Interviewer: The target is an ATP-binding protein from the Terrabacteria group, or possibly one domain of it: MSRLDSETKRKLREMGVPALVDALDVQDDTLTLGMVFEERIKLAVDDAHAAFTHSKVEGLIRRAGLRYPNADLRRLDLVEQRGLDRGVIAQLGTCQFIARQQNVVFQGFTGSGKSYLGSALAKQACVHRYRAHYIRMPDLEESWAAARDRAAGKEKWLRKYAAFTLLVIDEWLLDQPSDDVRSMLLELLERRYDAASTVFCTQYAKKDWHQRLGSGVHADAIMDRIVHNTLWIETGSTNMREHTAATS

The starting design is a 66-residue minibinder: DDFEDEVDMADDLLYDFLFGRNSEQSPEELMDFLNDLFGDDLPEKFEELEERGSPFFILFQSALNA

In silico complex, binder last:
Amino acid sequence: MSRLDSETKRKLREMGVPALVDALDVQDDTLTLGMVFEERIKLAVDDAHAAFTHSKVEGLIRRAGLRYPNADLRRLDLVEQRGLDRGVIAQLGTCQFIARQQNVVFQGFTGSGKSYLGSALAKQACVHRYRAHYIRMPDLEESWAAARDRAAGKEKWLRKYAAFTLLVIDEWLLDQPSDDVRSMLLELLERRYDAASTVFCTQYAKKDWHQRLGSGVHADAIMDRIVHNTLWIETGSTNMREHTAATS
Amino acid sequence: DDFEDEVDMADDLLYDFLFGRNSEQSPEELMDFLNDLFGDDLPEKFEELEERGSPFFILFQSALNA
């Protein structure tokens, strides 16, 4: 497969396969010597598909806003030291919980690895080509406050955050939300209910959530949108971020 | 910048329409969603995607015209 002419390249790009153009352009006739056409085209398609998948995954990871960009669920050889069930973590790594619109809670003390796990899970979702986004609760609130200042900005904001297939909210309930934030959370979680998966990283046990959400009708409604389809995972007391850094 | 981030988000939403979990969504329903999300700024985002040669934008235009 030598050089493609410009019109052939244009046609392939028009058909939406620019990665195949690149793969065919770089195919070395010396390395493919003795291969039949079917073998050459298979190699080019496999290379193009790998490049296409890699480029998409890289873009998703870049846009996910990960706090720990190098987090990796496969670095779970330390799971037993932290009291995490290997089977549960491996099952999360399949991203089947996303296909089922299940939520996940990582609950544990500060430094117990919940933020690392949140980042790792968002990254794993990107590897599976899901649109994932990581954000700390204070940054979510600040983004909401900025949107309120624009005409139709609230609706635009809600559509954006409802549309993430996986949304990781770190520092969940570290501060008690204001009335405005509680109203936003109720609307956001209603839109995500049975439609998308949300991960909550928090130090607070489920029994404390109602009080921290203000103990009223809004707290009940918010809880109802979360707990109906949620995997609850306690993290250990050991700092996963510091432990991982110390062993490397 | 916000423009590049919004163009990238639009491209991701087009990918999800074509290959993702919203297989019941029509091209017209996605267009309505994008118009609600980006408003008057949507044409500029589509122009940028067209200039980049986005395969997802190309395929989406075909779906709208079919």

Where do they meet?

Designer: On a largely basic surface. From the binder's first helix, Asp8, Asp12 and Asp16 form salt bridges among target Lys56, Arg63 and Arg131, while Tyr15 rests against target Phe52, Lys56 and Arg129. The second helix meets target Arg159 and Lys160. All structures and binding changes here are computed predictions, not laboratory measurements.

Interviewer: Would the binder variant Leu13→Met + Asp16→Glu + Asp36→Phe bind more weakly than the start, or more strongly?

Designer: More weakly, by prediction. No reliable binding arrangement emerges. Phenylalanine cannot keep binder Asp36's salt bridge to target Arg159, which may contribute, but no substitution is isolated.

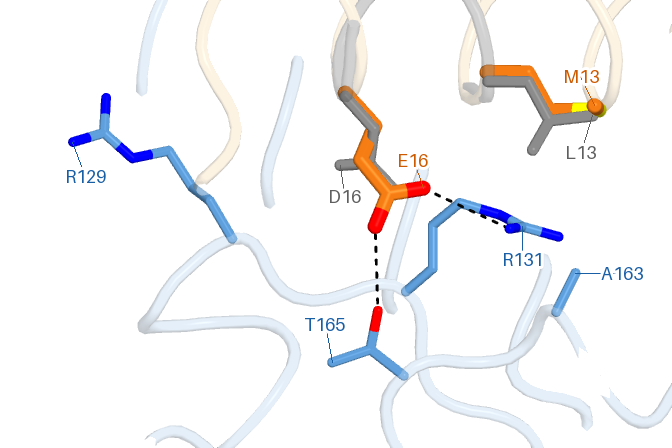
Asp16→Glu and Leu13→Met near target Arg131 and Thr165, with old side chains gray, new ones orange and target residues blue. These views use one predicted model apiece and draw its polar contacts as dashes; the text goes by what most predictions agree on, which may be fewer bonds.

Interviewer: With Leu13→Ile + Asp16→Glu + Gly20→Val instead, would binding remain the same?

Designer: No, predicted binding rises greatly, making this the best design so far. Along the binder's first helix, Ile13 settles against target Arg131, and Val20 meets target Arg129 and Tyr130, where glycine had no steady contact. Glu16 keeps the salt bridge to target Arg131, adds hydrogen bonds to that residue's backbone and target Thr165, and touches target Tyr130.

Longer reach and added nonpolar surface plausibly help, but the binder also shifts position, and the credit cannot be divided.

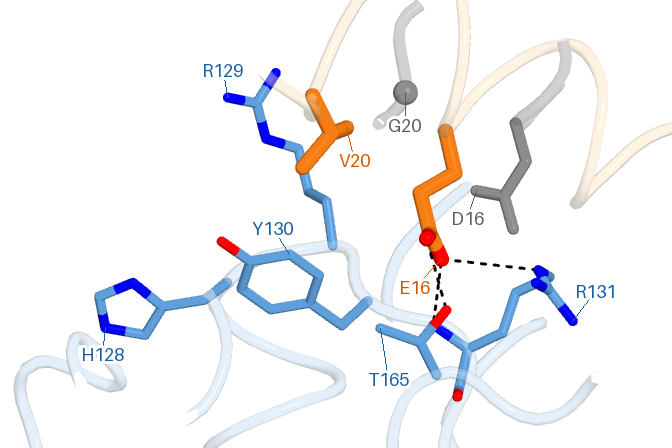
Asp16→Glu and Gly20→Val beside target Arg129, Tyr130, Arg131 and Thr165.

Interviewer: If Val20→Ile + Phe56→Arg went into that design, would the complex be more or less stable?

Designer: Much less stable in the prediction, with no dependable placement. Binder Phe56, in the fourth helix, lies against target Phe52. Arginine there brings positive charge toward a basic surface, a possible cause.

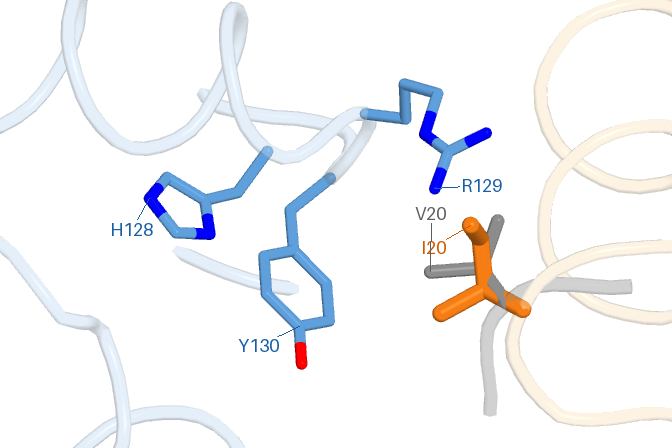
Val20→Ile beside target His128, Arg129 and Tyr130.

Interviewer: Assume Arg21→Phe + Asp36→Gln were introduced. Is binding predicted to drop?

Designer: Yes, sharply, and the binder's position becomes uncertain. Its loop residue Arg21 sits near the like-charged target Arg131, but also hydrogen-bonds to target Thr165. Phenylalanine cannot supply that bond, which may outweigh any relief from repulsion.

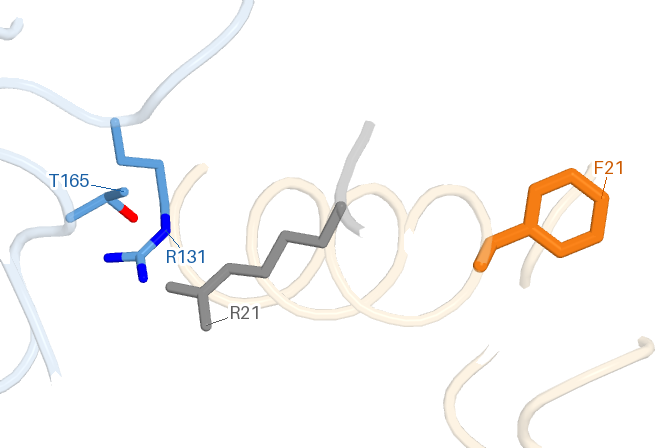
Arg21→Phe, overlaid on the earlier pose, near target Arg131 and Thr165.

Interviewer: Does Lys45→Ile represent an improvement?

Designer: No, a predicted regression. Neither side chain at this third-helix position holds a target contact. Binder Glu16 loses several interactions, including its bond to the target Arg131 backbone, but the contacts don't explain why.

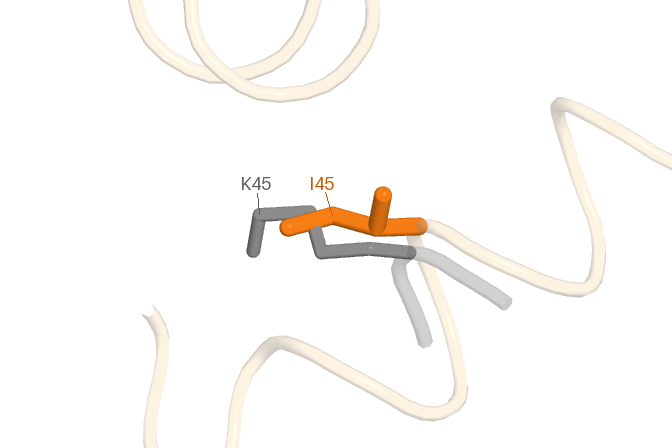
Lys45→Ile, with no target residue close enough to draw.

Interviewer: Would Asp8→Glu + Val20→Gly count as affinity-maturing?

Designer: No, it severely erodes predicted affinity. Binder Glu8 retains the salt bridge to target Arg63 but loses the packing. Gly20 gives up target Tyr130 and only grazes target Arg129. That suggests valine's bulk matters, though either substitution could contribute.

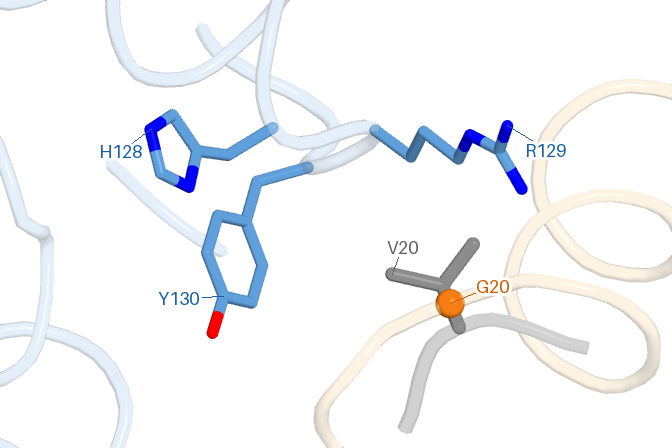
Val20→Gly beside target His128, Arg129 and Tyr130.

Interviewer: Would Phe17→Glu + Leu37→Ser + Asp41→Ile weaken binding or strengthen it?

Designer: It is expected to weaken it greatly. In the second helix, small, polar serine hardly reaches target Arg159 and Ala163, which leucine covers. In the third, isoleucine forfeits a salt bridge to target Lys156. Binder position 17 only brushes target Arg131 either way.

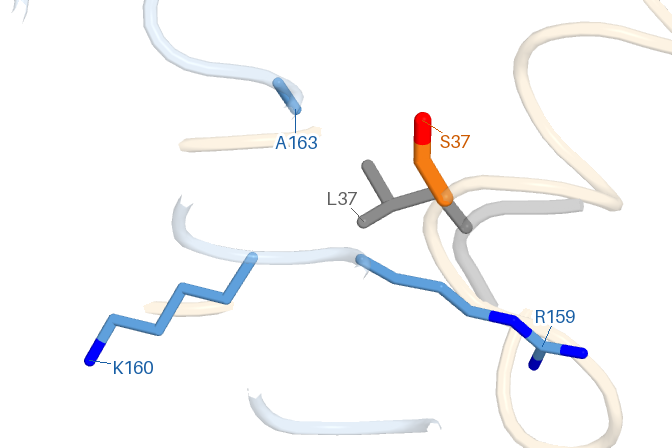
Leu37→Ser near target Arg159, Lys160 and Ala163.

Interviewer: If Ile13→Leu + Glu16→Asp + Val20→Ile were the only differences, would binding hold steady?

Designer: No, computed binding falls steeply. Binder positions 13 and 20 keep their partners, but Asp16 scarcely reaches target Arg131 and Thr165. Aspartate has the same charge with one less methylene, so lost reach is a likely explanation.

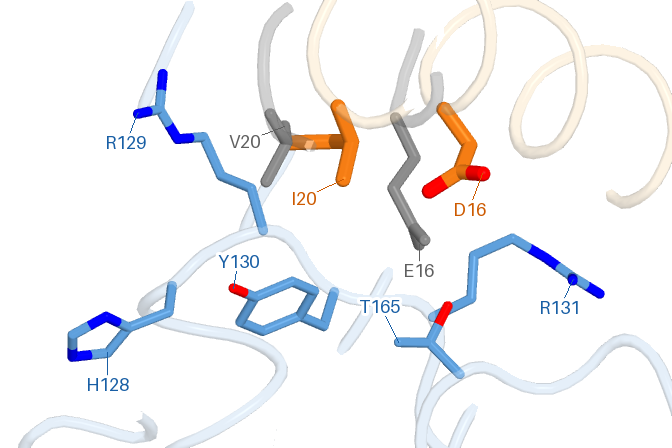
Glu16→Asp and Val20→Ile beside target Arg129, Tyr130, Arg131 and Thr165.

Interviewer: Would Leu37→Val alone make the complex more or less stable?

Designer: More stable, as modelled, and it becomes the best design so far. Valine keeps contact with target Ala163 while letting go of target Arg159. A compact nonpolar side chain may fit better here, although no new contact accounts for the gain.

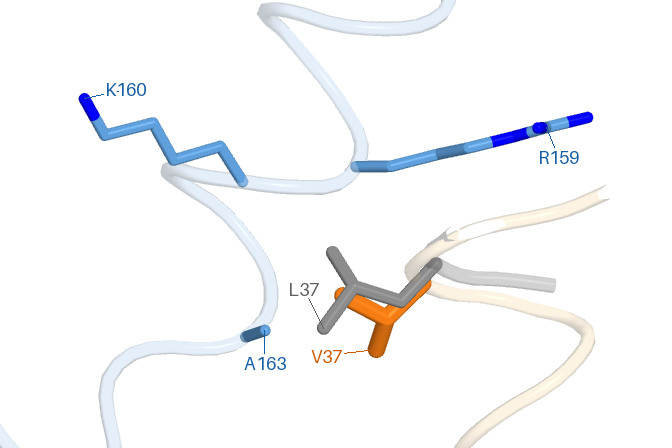
Leu37→Val near target Arg159, Lys160 and Ala163.

Interviewer: Suppose Glu6→Asp + Phe33→Tyr + Phe56→Ile are added. Does binding drop?

Designer: No, it's predicted to stay about level, so they aren't kept. Binder Asp6 loses the salt bridge to target Lys156, and Tyr33 loosens from target Ala163. Binder Ile56, however, touches both Phe52 and Lys56 on the target, so gains and losses may cancel.

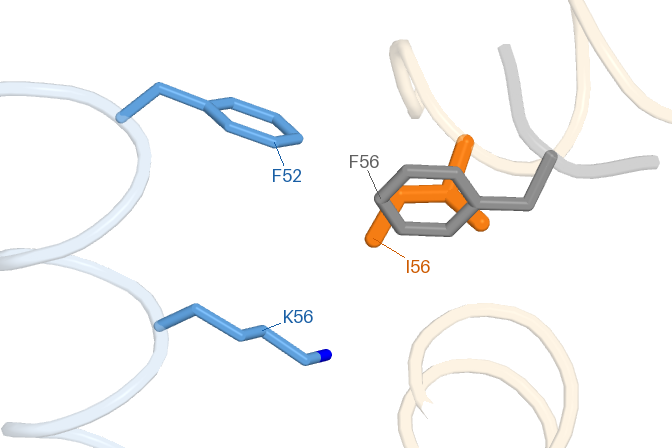
Binder Phe56→Ile beside target Phe52 and Lys56.

Interviewer: Is Glu6→Tyr + Arg21→His an improvement?

Designer: No, a large predicted regression. Tyrosine trades the salt bridge with target Lys156 for packing and a hydrogen bond to its backbone. Histidine leaves target Thr165 for target Tyr130, and binder Glu16 loses its bond to the target backbone. The new contacts apparently cannot compensate.

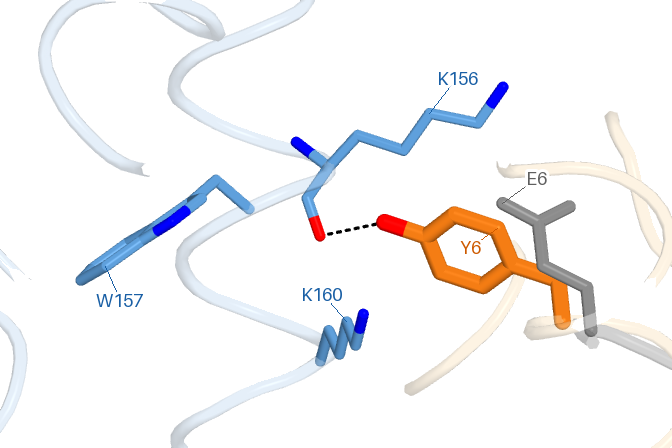
Glu6→Tyr near target Lys156, Trp157 and Lys160.

Interviewer: Would Met9→Gln + Asp36→Gln + Val37→Trp mature affinity?

Designer: No, modelled affinity suffers badly. Binder Gln9 loses methionine's packing against target Lys160, and position 36 loses a backbone hydrogen bond to target Arg159. Tryptophan makes such a bond and contacts target Arg159 and Ala163, seemingly without repaying those losses.

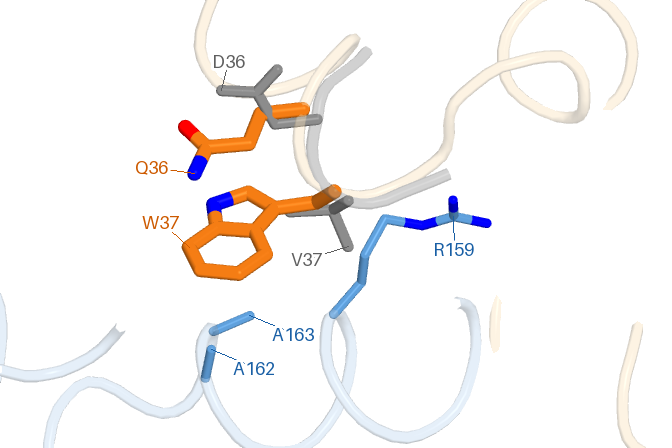
Val37→Trp and Asp36→Gln near target Arg159 and Ala163.

Interviewer: Would the Glu16→Ala + Phe38→Ser variant bind more weakly or more strongly?

Designer: Far more weakly, the prediction says, with no convincing docked arrangement. Alanine cannot reproduce glutamate's bonds to target Arg131 and Thr165. Binder Phe38 only skims target Arg159, but might support the binder's own fold.

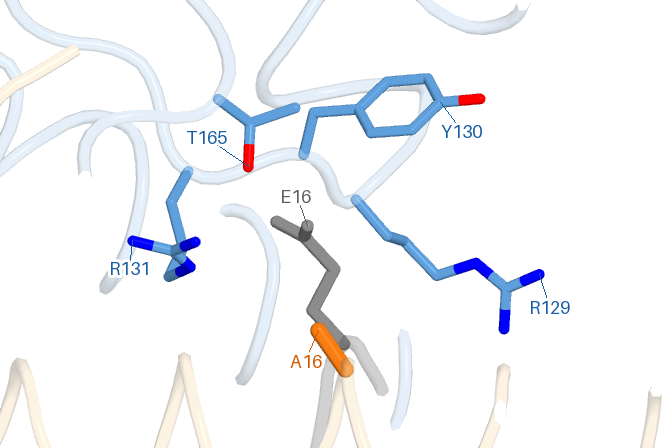
Glu16→Ala, overlaid on the earlier pose, near target Tyr130, Arg131 and Thr165.

Interviewer: Would Asp2→Glu + Asp8→Gln leave binding unchanged?

Designer: No, predicted binding increases, and this is now the best design so far. Binder position 2 switches its salt bridge from target Arg150 to target Lys156. Gln8 lies against target Arg63, as aspartate does in the preceding design, so charge there seems dispensable. Either substitution could supply the gain.

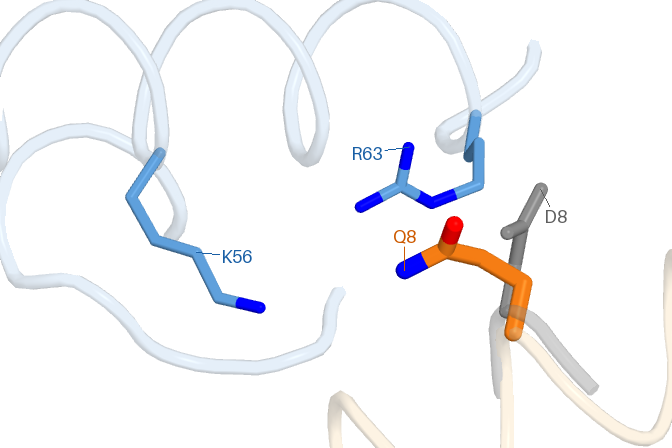
Asp8→Gln near target Lys56 and Arg63.

Interviewer: With Gln8→Ala + Met9→Tyr, is the complex more or less stable?

Designer: Much less stable, as computed. Both positions keep their target partners, Arg63 and Lys160 respectively, and tyrosine also reaches that arginine. The contacts leave this drop unexplained.

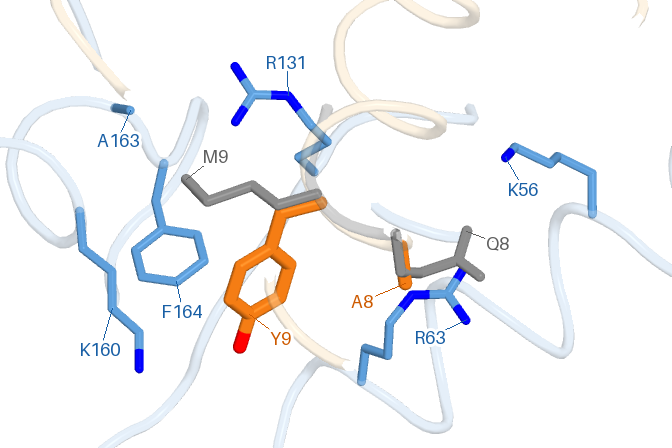
Met9→Tyr and Gln8→Ala near target Arg63 and Lys160.

Interviewer: Assume Ile13→Tyr + Tyr15→Arg + Phe56→Pro. Is binding predicted to fall?

Designer: Yes, heavily, and no trustworthy placement remains. Binder Tyr15 spans target Phe52, Lys56 and Arg129, where arginine could be repelled. Tyrosine at 13 might crowd target Arg131, and proline could distort the binder's fourth helix.

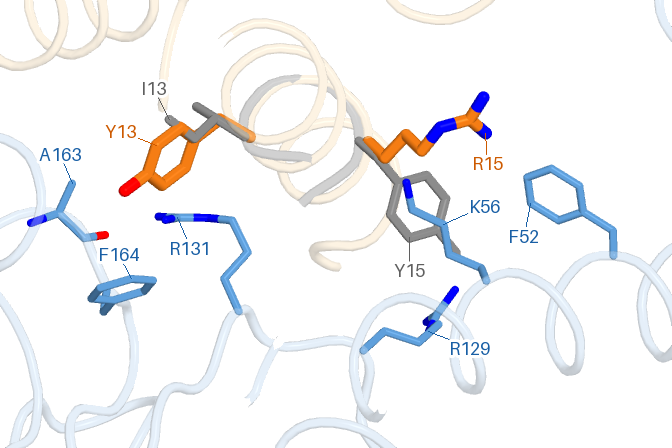
Tyr15→Arg and Ile13→Tyr, overlaid on the earlier pose, near target Phe52, Arg129 and Arg131.

Interviewer: Does Asp12→Pro + Asp41→Met + Phe56→Ile improve binding?

Designer: No, it's a major predicted setback, leaving the binding geometry unresolved. It removes acids that pair with target Lys56, Arg63 and Lys156, and proline may break the first helix. Phe56→Ile also appears in the level variant, making it a weaker suspect.

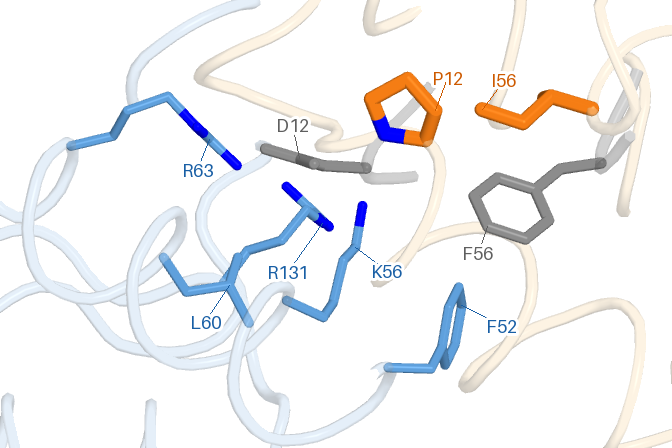
Asp12→Pro and Phe56→Ile, overlaid on the earlier pose, near target Phe52, Lys56 and Arg63.

Interviewer: Would Asp12→Ala + Phe33→Ile be affinity-maturing?

Designer: No, expected affinity drops a long way. Alanine still touches target Arg131 but loses the salt bridges to target Lys56 and Arg63, while binder Ile33 loses contact with target Ala163. Alanine suits helices, so missing interactions seem likelier than a broken first helix.

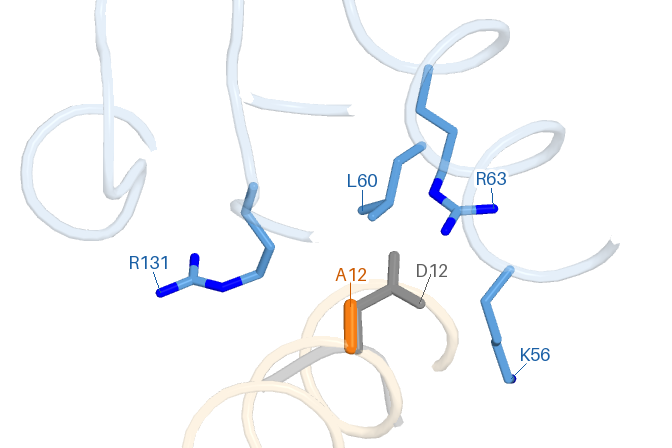
Asp12→Ala near target Lys56, Arg63 and Arg131.

Interviewer: Which design is best overall?

Designer: The one carrying Asp2→Glu + Asp8→Gln + Leu13→Ile + Asp16→Glu + Gly20→Val + Leu37→Val. It is predicted to bind far better than the start, with a confidently modelled interface: DEFEDEVQMADDILYEFLFVRNSEQSPEELMDFLNDVFGDDLPEKFEELEERGSPFFILFQSALNA

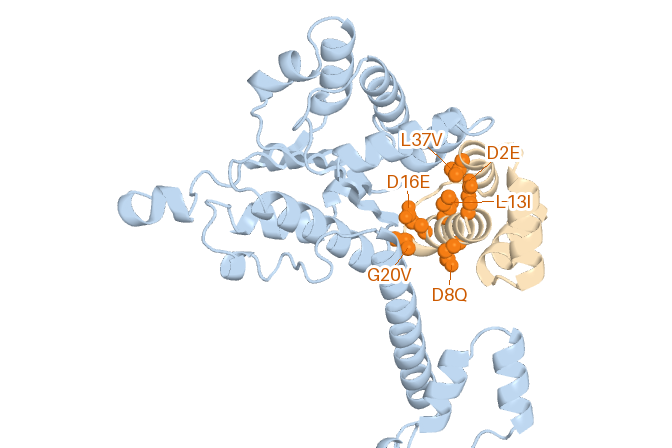
The final complex, with the target pale blue, the binder pale orange and side chains that differ from the start as orange spheres.

Interviewer: What does this target want from a binder?

Designer: The predictions favor an acidic first helix with the right reach. That means binder Asp12 between target Lys56 and Arg63, and glutamate at 16 for target Arg131 and Thr165. Binder Glu2, Glu6 and the third helix's Asp41 all pair with target Lys156.

They also favor close packing around those charges: binder Met9 on target Lys160, Ile13 on target Arg131, aromatic Tyr15 on target Phe52, and Val20 on target Arg129 and Tyr130. From the other helices, binder Phe33 and compact Val37 cover target Ala163, and a nonpolar residue at 56 meets target Phe52.

They disfavor shortening or removing the acids at 12 and 16, adding arginine against this basic surface, putting proline in helices, and placing large aromatics at 9 or 37. Those cautions come from combined substitutions, so each remains an inference.